Biochemist: The target is the molybdopterin synthase catalytic subunit from Gammaproteobacteria.

Target sequence: MITLHISEQDFDVNELYQKLVNTNSTAGAVVMFVGKVRDFSQNGGIAGMSLEHYPGMTENALGNILREAESRWGLDAVTAIHRVGRLKVDDQIVFVGVSSHHREDAFLAAQFIMDYLKNDVPIWKKELTQSGEQKWATYNQKEQHAKARWRENVKV

Starting minibinder: MSEEDRVLEVLELAYPFLKEQPPEEKERARRMYTKVLREGLGGSLASHMPPEDARRYRRAMREHIRRIEKAAAIADPETRRVAEELLEVLRRR

Predicted complex (target, then binder):
Amino acid sequence: MITLHISEQDFDVNELYQKLVNTNSTAGAVVMFVGKVRDFSQNGGIAGMSLEHYPGMTENALGNILREAESRWGLDAVTAIHRVGRLKVDDQIVFVGVSSHHREDAFLAAQFIMDYLKNDVPIWKKELTQSGEQKWATYNQKEQHAKARWRENVKV
Amino acid sequence: MSEEDRVLEVLELAYPFLKEQPPEEKERARRMYTKVLREGLGGSLASHMPPEDARRYRRAMREHIRRIEKAAAIADPETRRVAEELLEVLRRR
Repeated sequence: MITLHISEQDFDVNELYQKLVNTNSTAGAVVMFVGKVRDFSQNGGIAGMSLEHYPGMTENALGNILREAESRWGLDAVTAIHRVGRLKVDDQIVFVGVSSHHREDAFLAAQFIMDYLKNDVPIWKKELTQSGEQKWATYNQKEQHAKARWRENVKV
Repeated sequence: MSEEDRVLEVLELAYPFLKEQPPEEKERARRMYTKVLREGLGGSLASHMPPEDARRYRRAMREHIRRIEKAAAIADPETRRVAEELLEVLRRR
């Protein structure tokens, strides 16, 4: 029950929600996360961004993360959509949706997917500042620490 | 030059934007693809997807393969060998 899409095209959160609940006979919980392009960063004001990736490999890396989450928490369904190409401030950039019989599993799986997505999925972001500069963003030490919590929790 | 350095060269030829990346992002790409080269892509991801999603995934992978094929065509002999090993792994789809 893995839905996965890497595309330049925008996505409809309501449609994705309906697919999560209609594709799988869920009676429990749905957790959804939507990331958006913000108008500021550590580099100052942002007018937009451009996302690069490796077609096929981005899907493979993200798909492996989704399979691990599905197996670890026994999920009913999991969906991840990530946009690439040119994005503007306030554009939707990423959707992660999880359905499960158990509320706690849904929350943990969604957090796990996002933590690994930011570290292990090969997507590169070039920020366009309001002054017209273009700078490649690096995902920082916060994202590396996010993964560490899952190693600690899993060893038990 | 190590095999891992040649993996990065293949990627930079196939995806020129990578040349502009900071060293830590290049190192991340190198480690990811060195792992792919040594361990493969894993199981049948496409078989766990709806048919439409699997079709998009396979199309995306064919584009990736095509870019690496172009990179191999212009690479020096040592880097070309690494590119061809990577293609063998990717084509097992």

Every structure and outcome here is predicted, and none is measured.

The binder's Glu25 rests against target Trp124 and hydrogen-bonds to it. How does the E25V mutant bind compared with the starting design?

Structural biologist: Far more weakly, by prediction, with no reliable placement on the target. Valine's side chain is short and cannot hydrogen-bond, which may explain the loss. The start remains our working design.

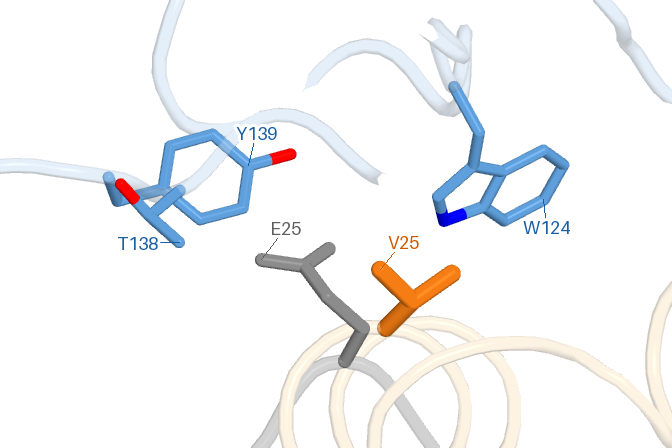
E25V near target Trp124, Thr138 and Tyr139, with the old side chain gray, the new one orange and target residues blue. The close-ups each come from a single predicted structure, whose polar contacts are dashed; only those that persist from model to model count as bonds in the text.

Biochemist: Met49, in a binder loop, touches target Leu4. Is binding better after M49F?

Structural biologist: No, it's predicted to be much worse. No convincing complex forms, perhaps because a rigid ring cannot fit where flexible methionine does.

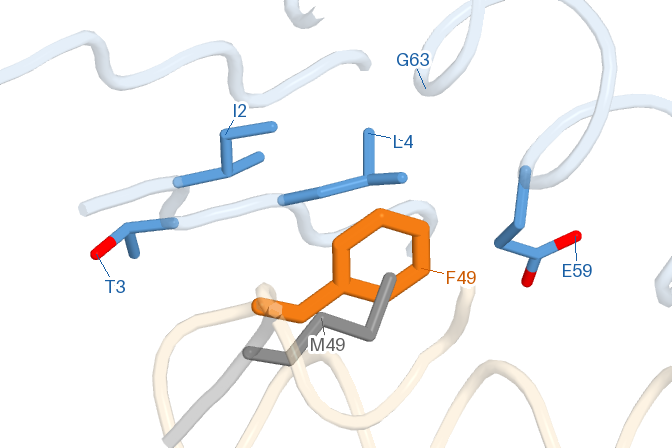
M49F overlaid on the earlier pose, near target Ile2, Thr3 and Leu4.

Biochemist: Another binder loop residue, Leu41, sits against target Met57. Does L41F help, hurt or make no difference?

Structural biologist: It hurts predicted binding badly and leaves the pose uncertain. The larger ring may crowd that methionine.

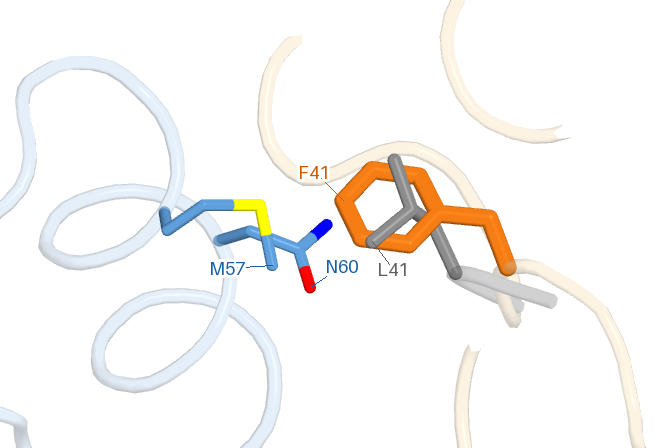
L41F overlaid on the earlier pose, near target Met57 and Asn60.

Biochemist: Tyr57, in the binder's fifth helix, covers target Gly56, Glu59 and Asn60, hydrogen-bonding to the last. How does Y57Q look?

Structural biologist: Poor: computed binding deteriorates, with no dependable pose. Glutamine can still hydrogen-bond, but probably cannot replace the ring's reach and broad surface.

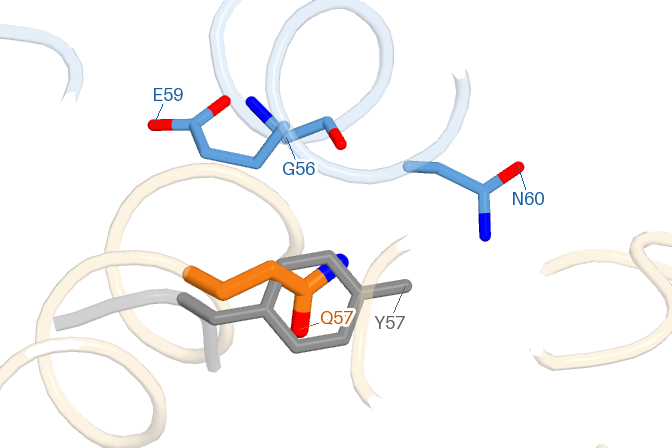
Y57Q overlaid on the earlier pose, near target Gly56, Glu59 and Asn60.

Biochemist: Ala60, on the same helix, meets target Pro55. What's the verdict on A60I?

Structural biologist: Unfavourable, with weaker predicted binding. The new contacts are uncertain, but branched isoleucine may need more room than this spot offers.

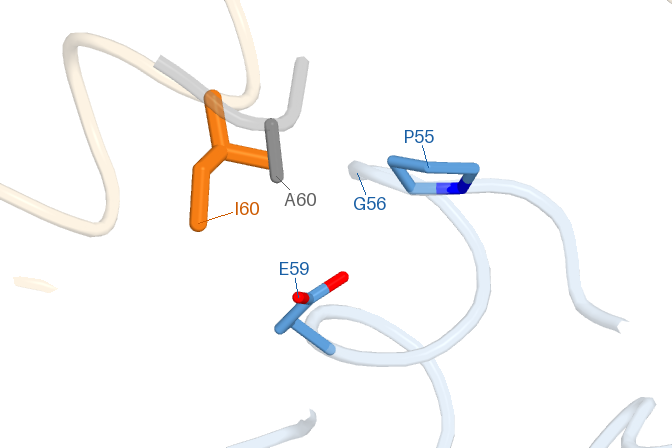
A60I near target Pro55, Gly56 and Glu59.

Biochemist: Leu45, in the binder's fourth helix, lies against target Asn60, Gly63 and Arg67. How does L45A compare with the working design?

Structural biologist: It's expected to bind about as well, but in a different pose, where Ala45 only grazes target Trp136. We therefore can't call leucine dispensable in the original pose, and it stays.

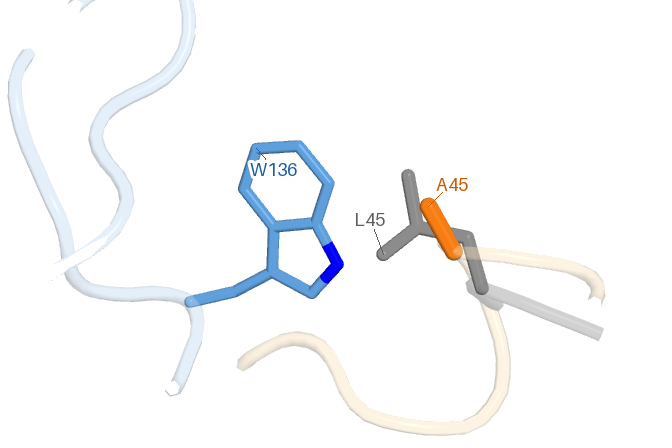
L45A near target Trp136, with the old binder overlaid on the new pose.

Biochemist: Binder Glu20 forms a salt bridge with target Lys126 and a hydrogen bond to Trp136. Binder Tyr33 touches target Tyr54 and Met57, and binder Met61 touches target Gly56 and Met57. Is binding better with E20W, Y33L and M61T together?

Structural biologist: No, the prediction is far worse, with no trustworthy pose. Losing both a charge pair and packing could be responsible, but no single mutation can be blamed.

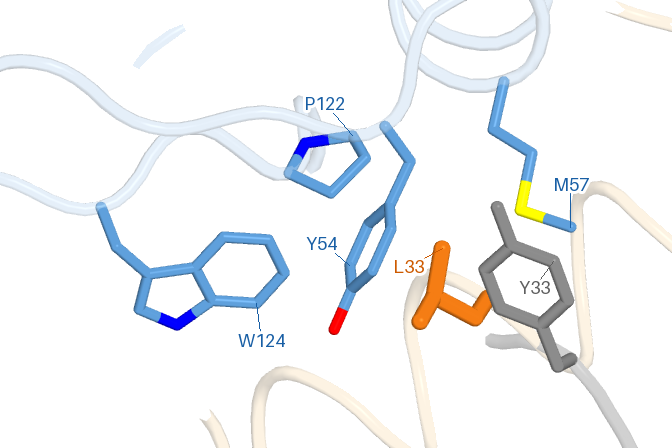
Y33L near target Tyr54, Met57, Pro122 and Trp124.

Biochemist: Gln21, in a binder loop, leans on target Trp124 and Trp136. How would you rate Q21R?

Structural biologist: About neutral in the prediction, so Gln21 stays. Arginine keeps both contacts and hydrogen-bonds to the backbone of target Lys125. Losses elsewhere may offset that: binder Phe17 leaves target Trp136, and binder Tyr57 leaves target Gly56.

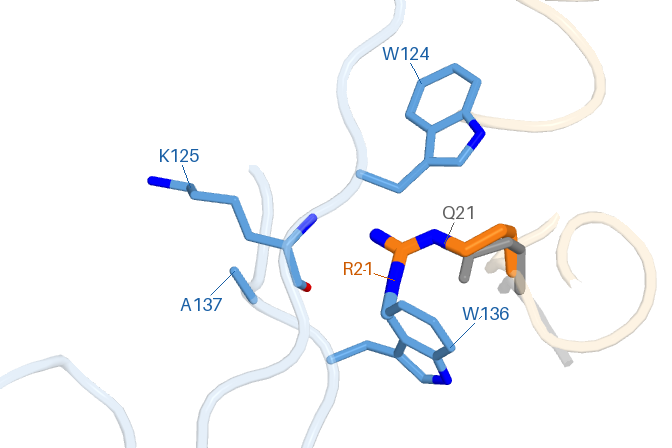
Q21R near target Trp124, Lys125 and Trp136.

Biochemist: Back to binder Met61, over target Gly56 and Met57. How does M61W look?

Structural biologist: Very poor: modelled binding falls sharply, and no clear pose emerges. Tryptophan is probably too bulky so near the target's backbone.

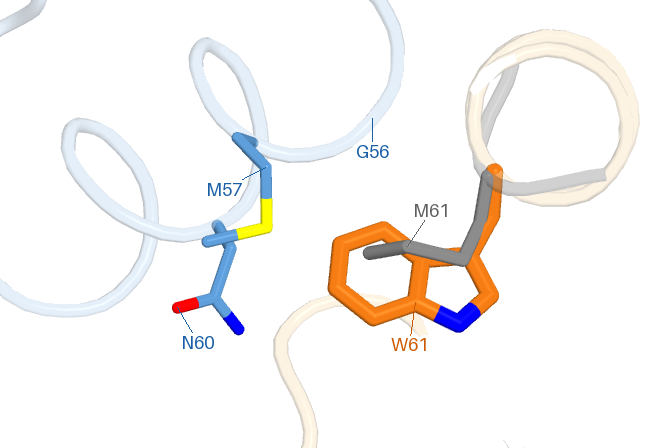
M61W overlaid on the earlier pose, near target Gly56, Met57 and Asn60.

Biochemist: What's the verdict on E20L, at the second-helix glutamate that bonds to target Lys126 and Trp136?

Structural biologist: Unfavourable, with weaker predicted binding and an unresolved pose. Leucine's side chain can make neither polar interaction, which is the likely cost.

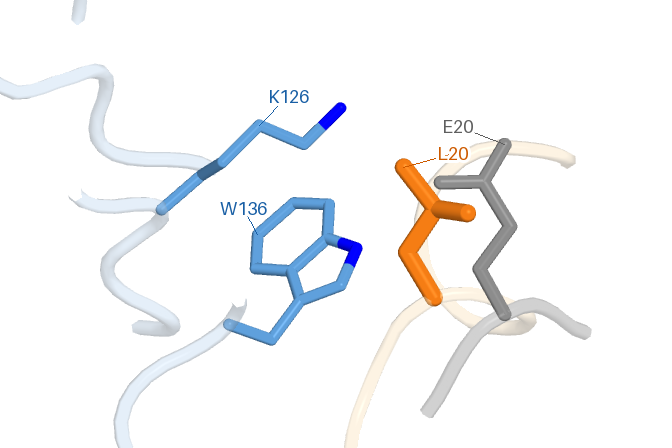
E20L overlaid on the earlier pose, near target Lys126 and Trp136.

Biochemist: Phe17, on that same binder helix, nestles among target Glu52, Tyr54, Trp124 and Trp136. How does the F17I mutant bind?

Structural biologist: More weakly than the working design, as modelled. Isoleucine reaches only the tryptophans, the pose shifts, and the losses include binder Glu25's hydrogen bond to target Trp124. The phenyl ring seems to help seat the binder.

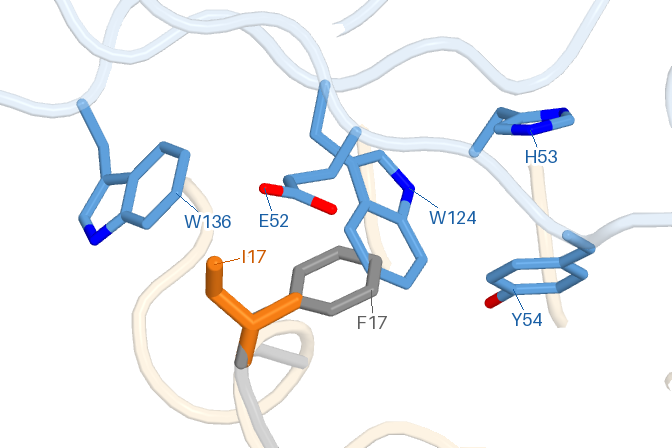
F17I near target Glu52, Tyr54, Trp124 and Trp136.

Biochemist: His48, in the binder's fourth helix, touches target Arg67 and shares a backbone-to-backbone hydrogen bond with target Ile2. Is H48N better?

Structural biologist: No, predicted binding is far weaker, with no credible pose. Asparagine has the same backbone groups, so the side chain's packing probably matters too.

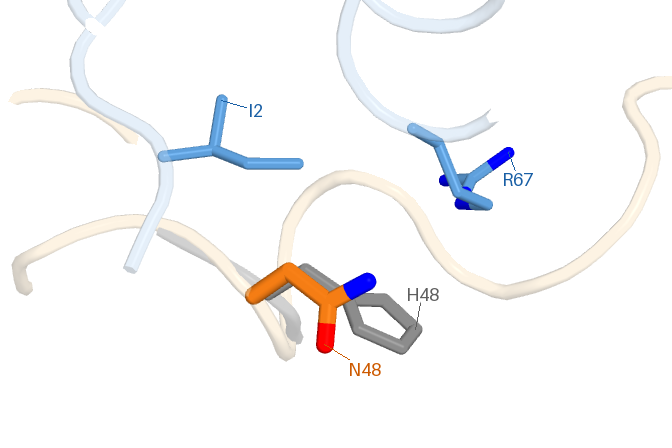
H48N near target Ile2 and Arg67.

Biochemist: Pro50, in a binder loop, just brushes target Ile2 and Thr3. Does P50E help or hurt?

Structural biologist: It helps predicted binding and joins the working design. Glu50 lies against target Met1 and forms a salt bridge with target Lys19, plausibly putting an almost idle position to use.

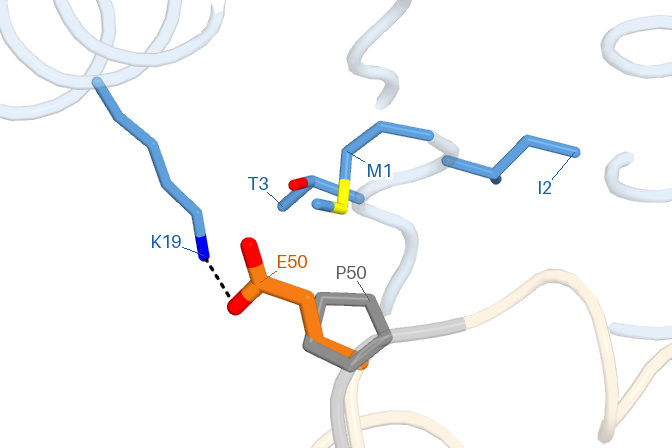
P50E near target Met1, Ile2, Thr3 and Lys19.

Biochemist: With that glutamate engaging target Met1 and Lys19, how does E50D look?

Structural biologist: Unremarkable, with computed binding about unchanged. Aspartate keeps the salt bridge and trades the Met1 contact for a backbone hydrogen bond with target Ile2. Charge may matter more than length here. Glu50 stays.

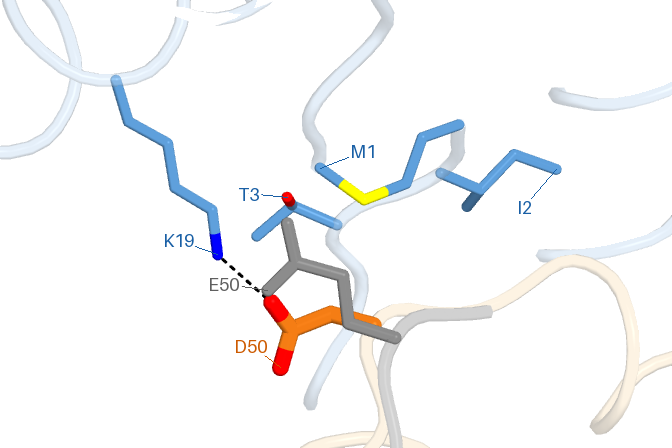
E50D near target Met1, Ile2, Thr3 and Lys19.

Biochemist: His64, in the binder's fifth helix, contacts target Met57. What's the verdict on H64L?

Structural biologist: Favourable: predicted binding improves, and the mutation is kept. Leucine touches target Gly56, Met57 and Asn60 in a shifted pose. Binder Leu11 now reaches Met57 too, and binder Tyr15 hydrogen-bonds to the target backbone at Pro55 and Met57, although contacts with target Trp136 are lost. A nonpolar side chain probably suits the greasy methionine, and the shift may contribute.

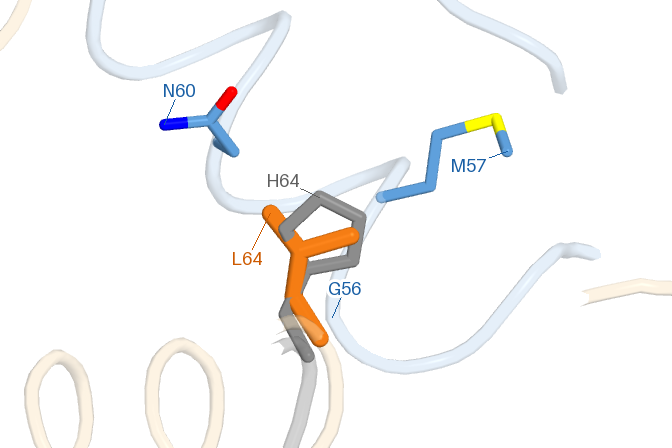
H64L near target Gly56, Met57 and Asn60, with the old binder overlaid on the new pose.

Biochemist: Binder Tyr33 now touches target Met57 and hydrogen-bonds to Asn60, while Glu39, also in the binder's third helix, has no steady partner. Binder His48 meets target Ile2 and Arg67 and hydrogen-bonds to Glu70. How does a mutant with Y33L, E39D and H48R compare?

Structural biologist: It's predicted to bind more tightly and becomes the working design. Leu33 keeps the Met57 contact, and Asp39 hydrogen-bonds to target Asn60 and Asn64. Arg48 preserves histidine's packing and backbone bond while forming a salt bridge with target Glu70. Binder Phe17 and Glu20 also regain target Trp136. The new polar pairings may explain the gain, but the mutations' shares can't be separated.

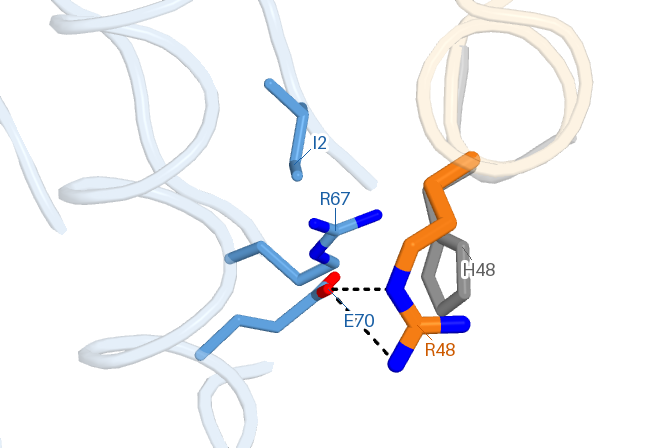
H48R near target Ile2, Arg67 and Glu70.

Biochemist: Asp53, in the binder's fifth helix, hydrogen-bonds to target Thr3 and forms a salt bridge with Lys19. Is binding better after D53L?

Structural biologist: No, it's predicted to be worse, so Asp53 stays. Leucine still touches Thr3 but loses both polar interactions, the likely cause. Binder Arg48 also comes away from target Arg67.

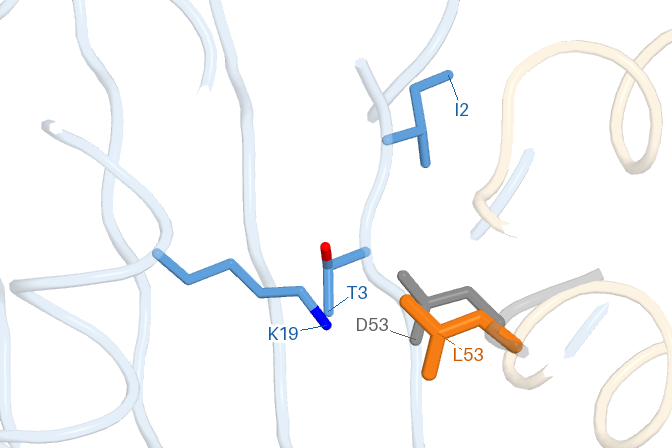
D53L near target Ile2, Thr3 and Lys19.

Biochemist: Which design comes out best overall?

Structural biologist: The one carrying Y33L, E39D, H48R, P50E and H64L. It's predicted to bind far better than the start, with a confidently modelled interface.

Final sequence: MSEEDRVLEVLELAYPFLKEQPPEEKERARRMLTKVLRDGLGGSLASRMEPEDARRYRRAMRELIRRIEKAAAIADPETRRVAEELLEVLRRR

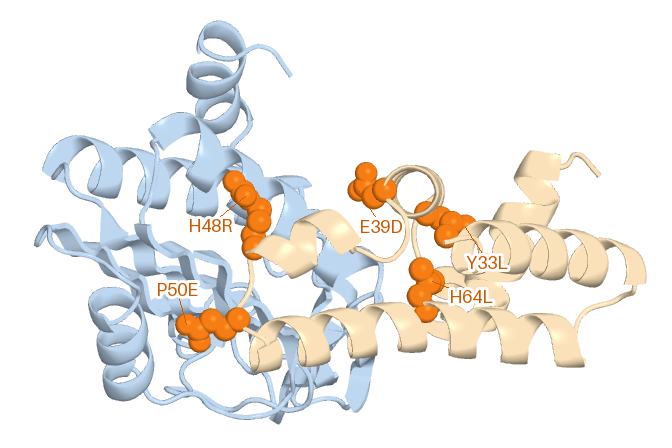
The final complex, with the target pale blue, the binder pale orange and side chains that differ from the start as orange spheres.

Biochemist: So what does this target want from a binder?

Structural biologist: At the target's aromatic patch of Tyr54, Trp124 and Trp136, the predictions favor a phenyl ring at binder position 17 and hydrogen-bonding glutamates at 20 and 25. Around target Gly56 and Met57, they favor medium-sized nonpolar side chains such as binder Met61 and Leu64, with binder Tyr57 covering target Glu59 and Asn60.

They also favor complementary charges: an acid at binder position 50 and aspartate at 53, which holds the salt bridge to target Lys19 in the final complex. Binder Asp39 facing target Asn60 and Asn64, and binder Arg48 facing target Glu70, are supported only as a set with Leu33.

They argue against extra bulk at binder positions 41, 49, 60 and 61, against nonpolar replacements for the acids at 20, 25 and 53, and against trading the rings at 17, 48 and 57 for smaller side chains.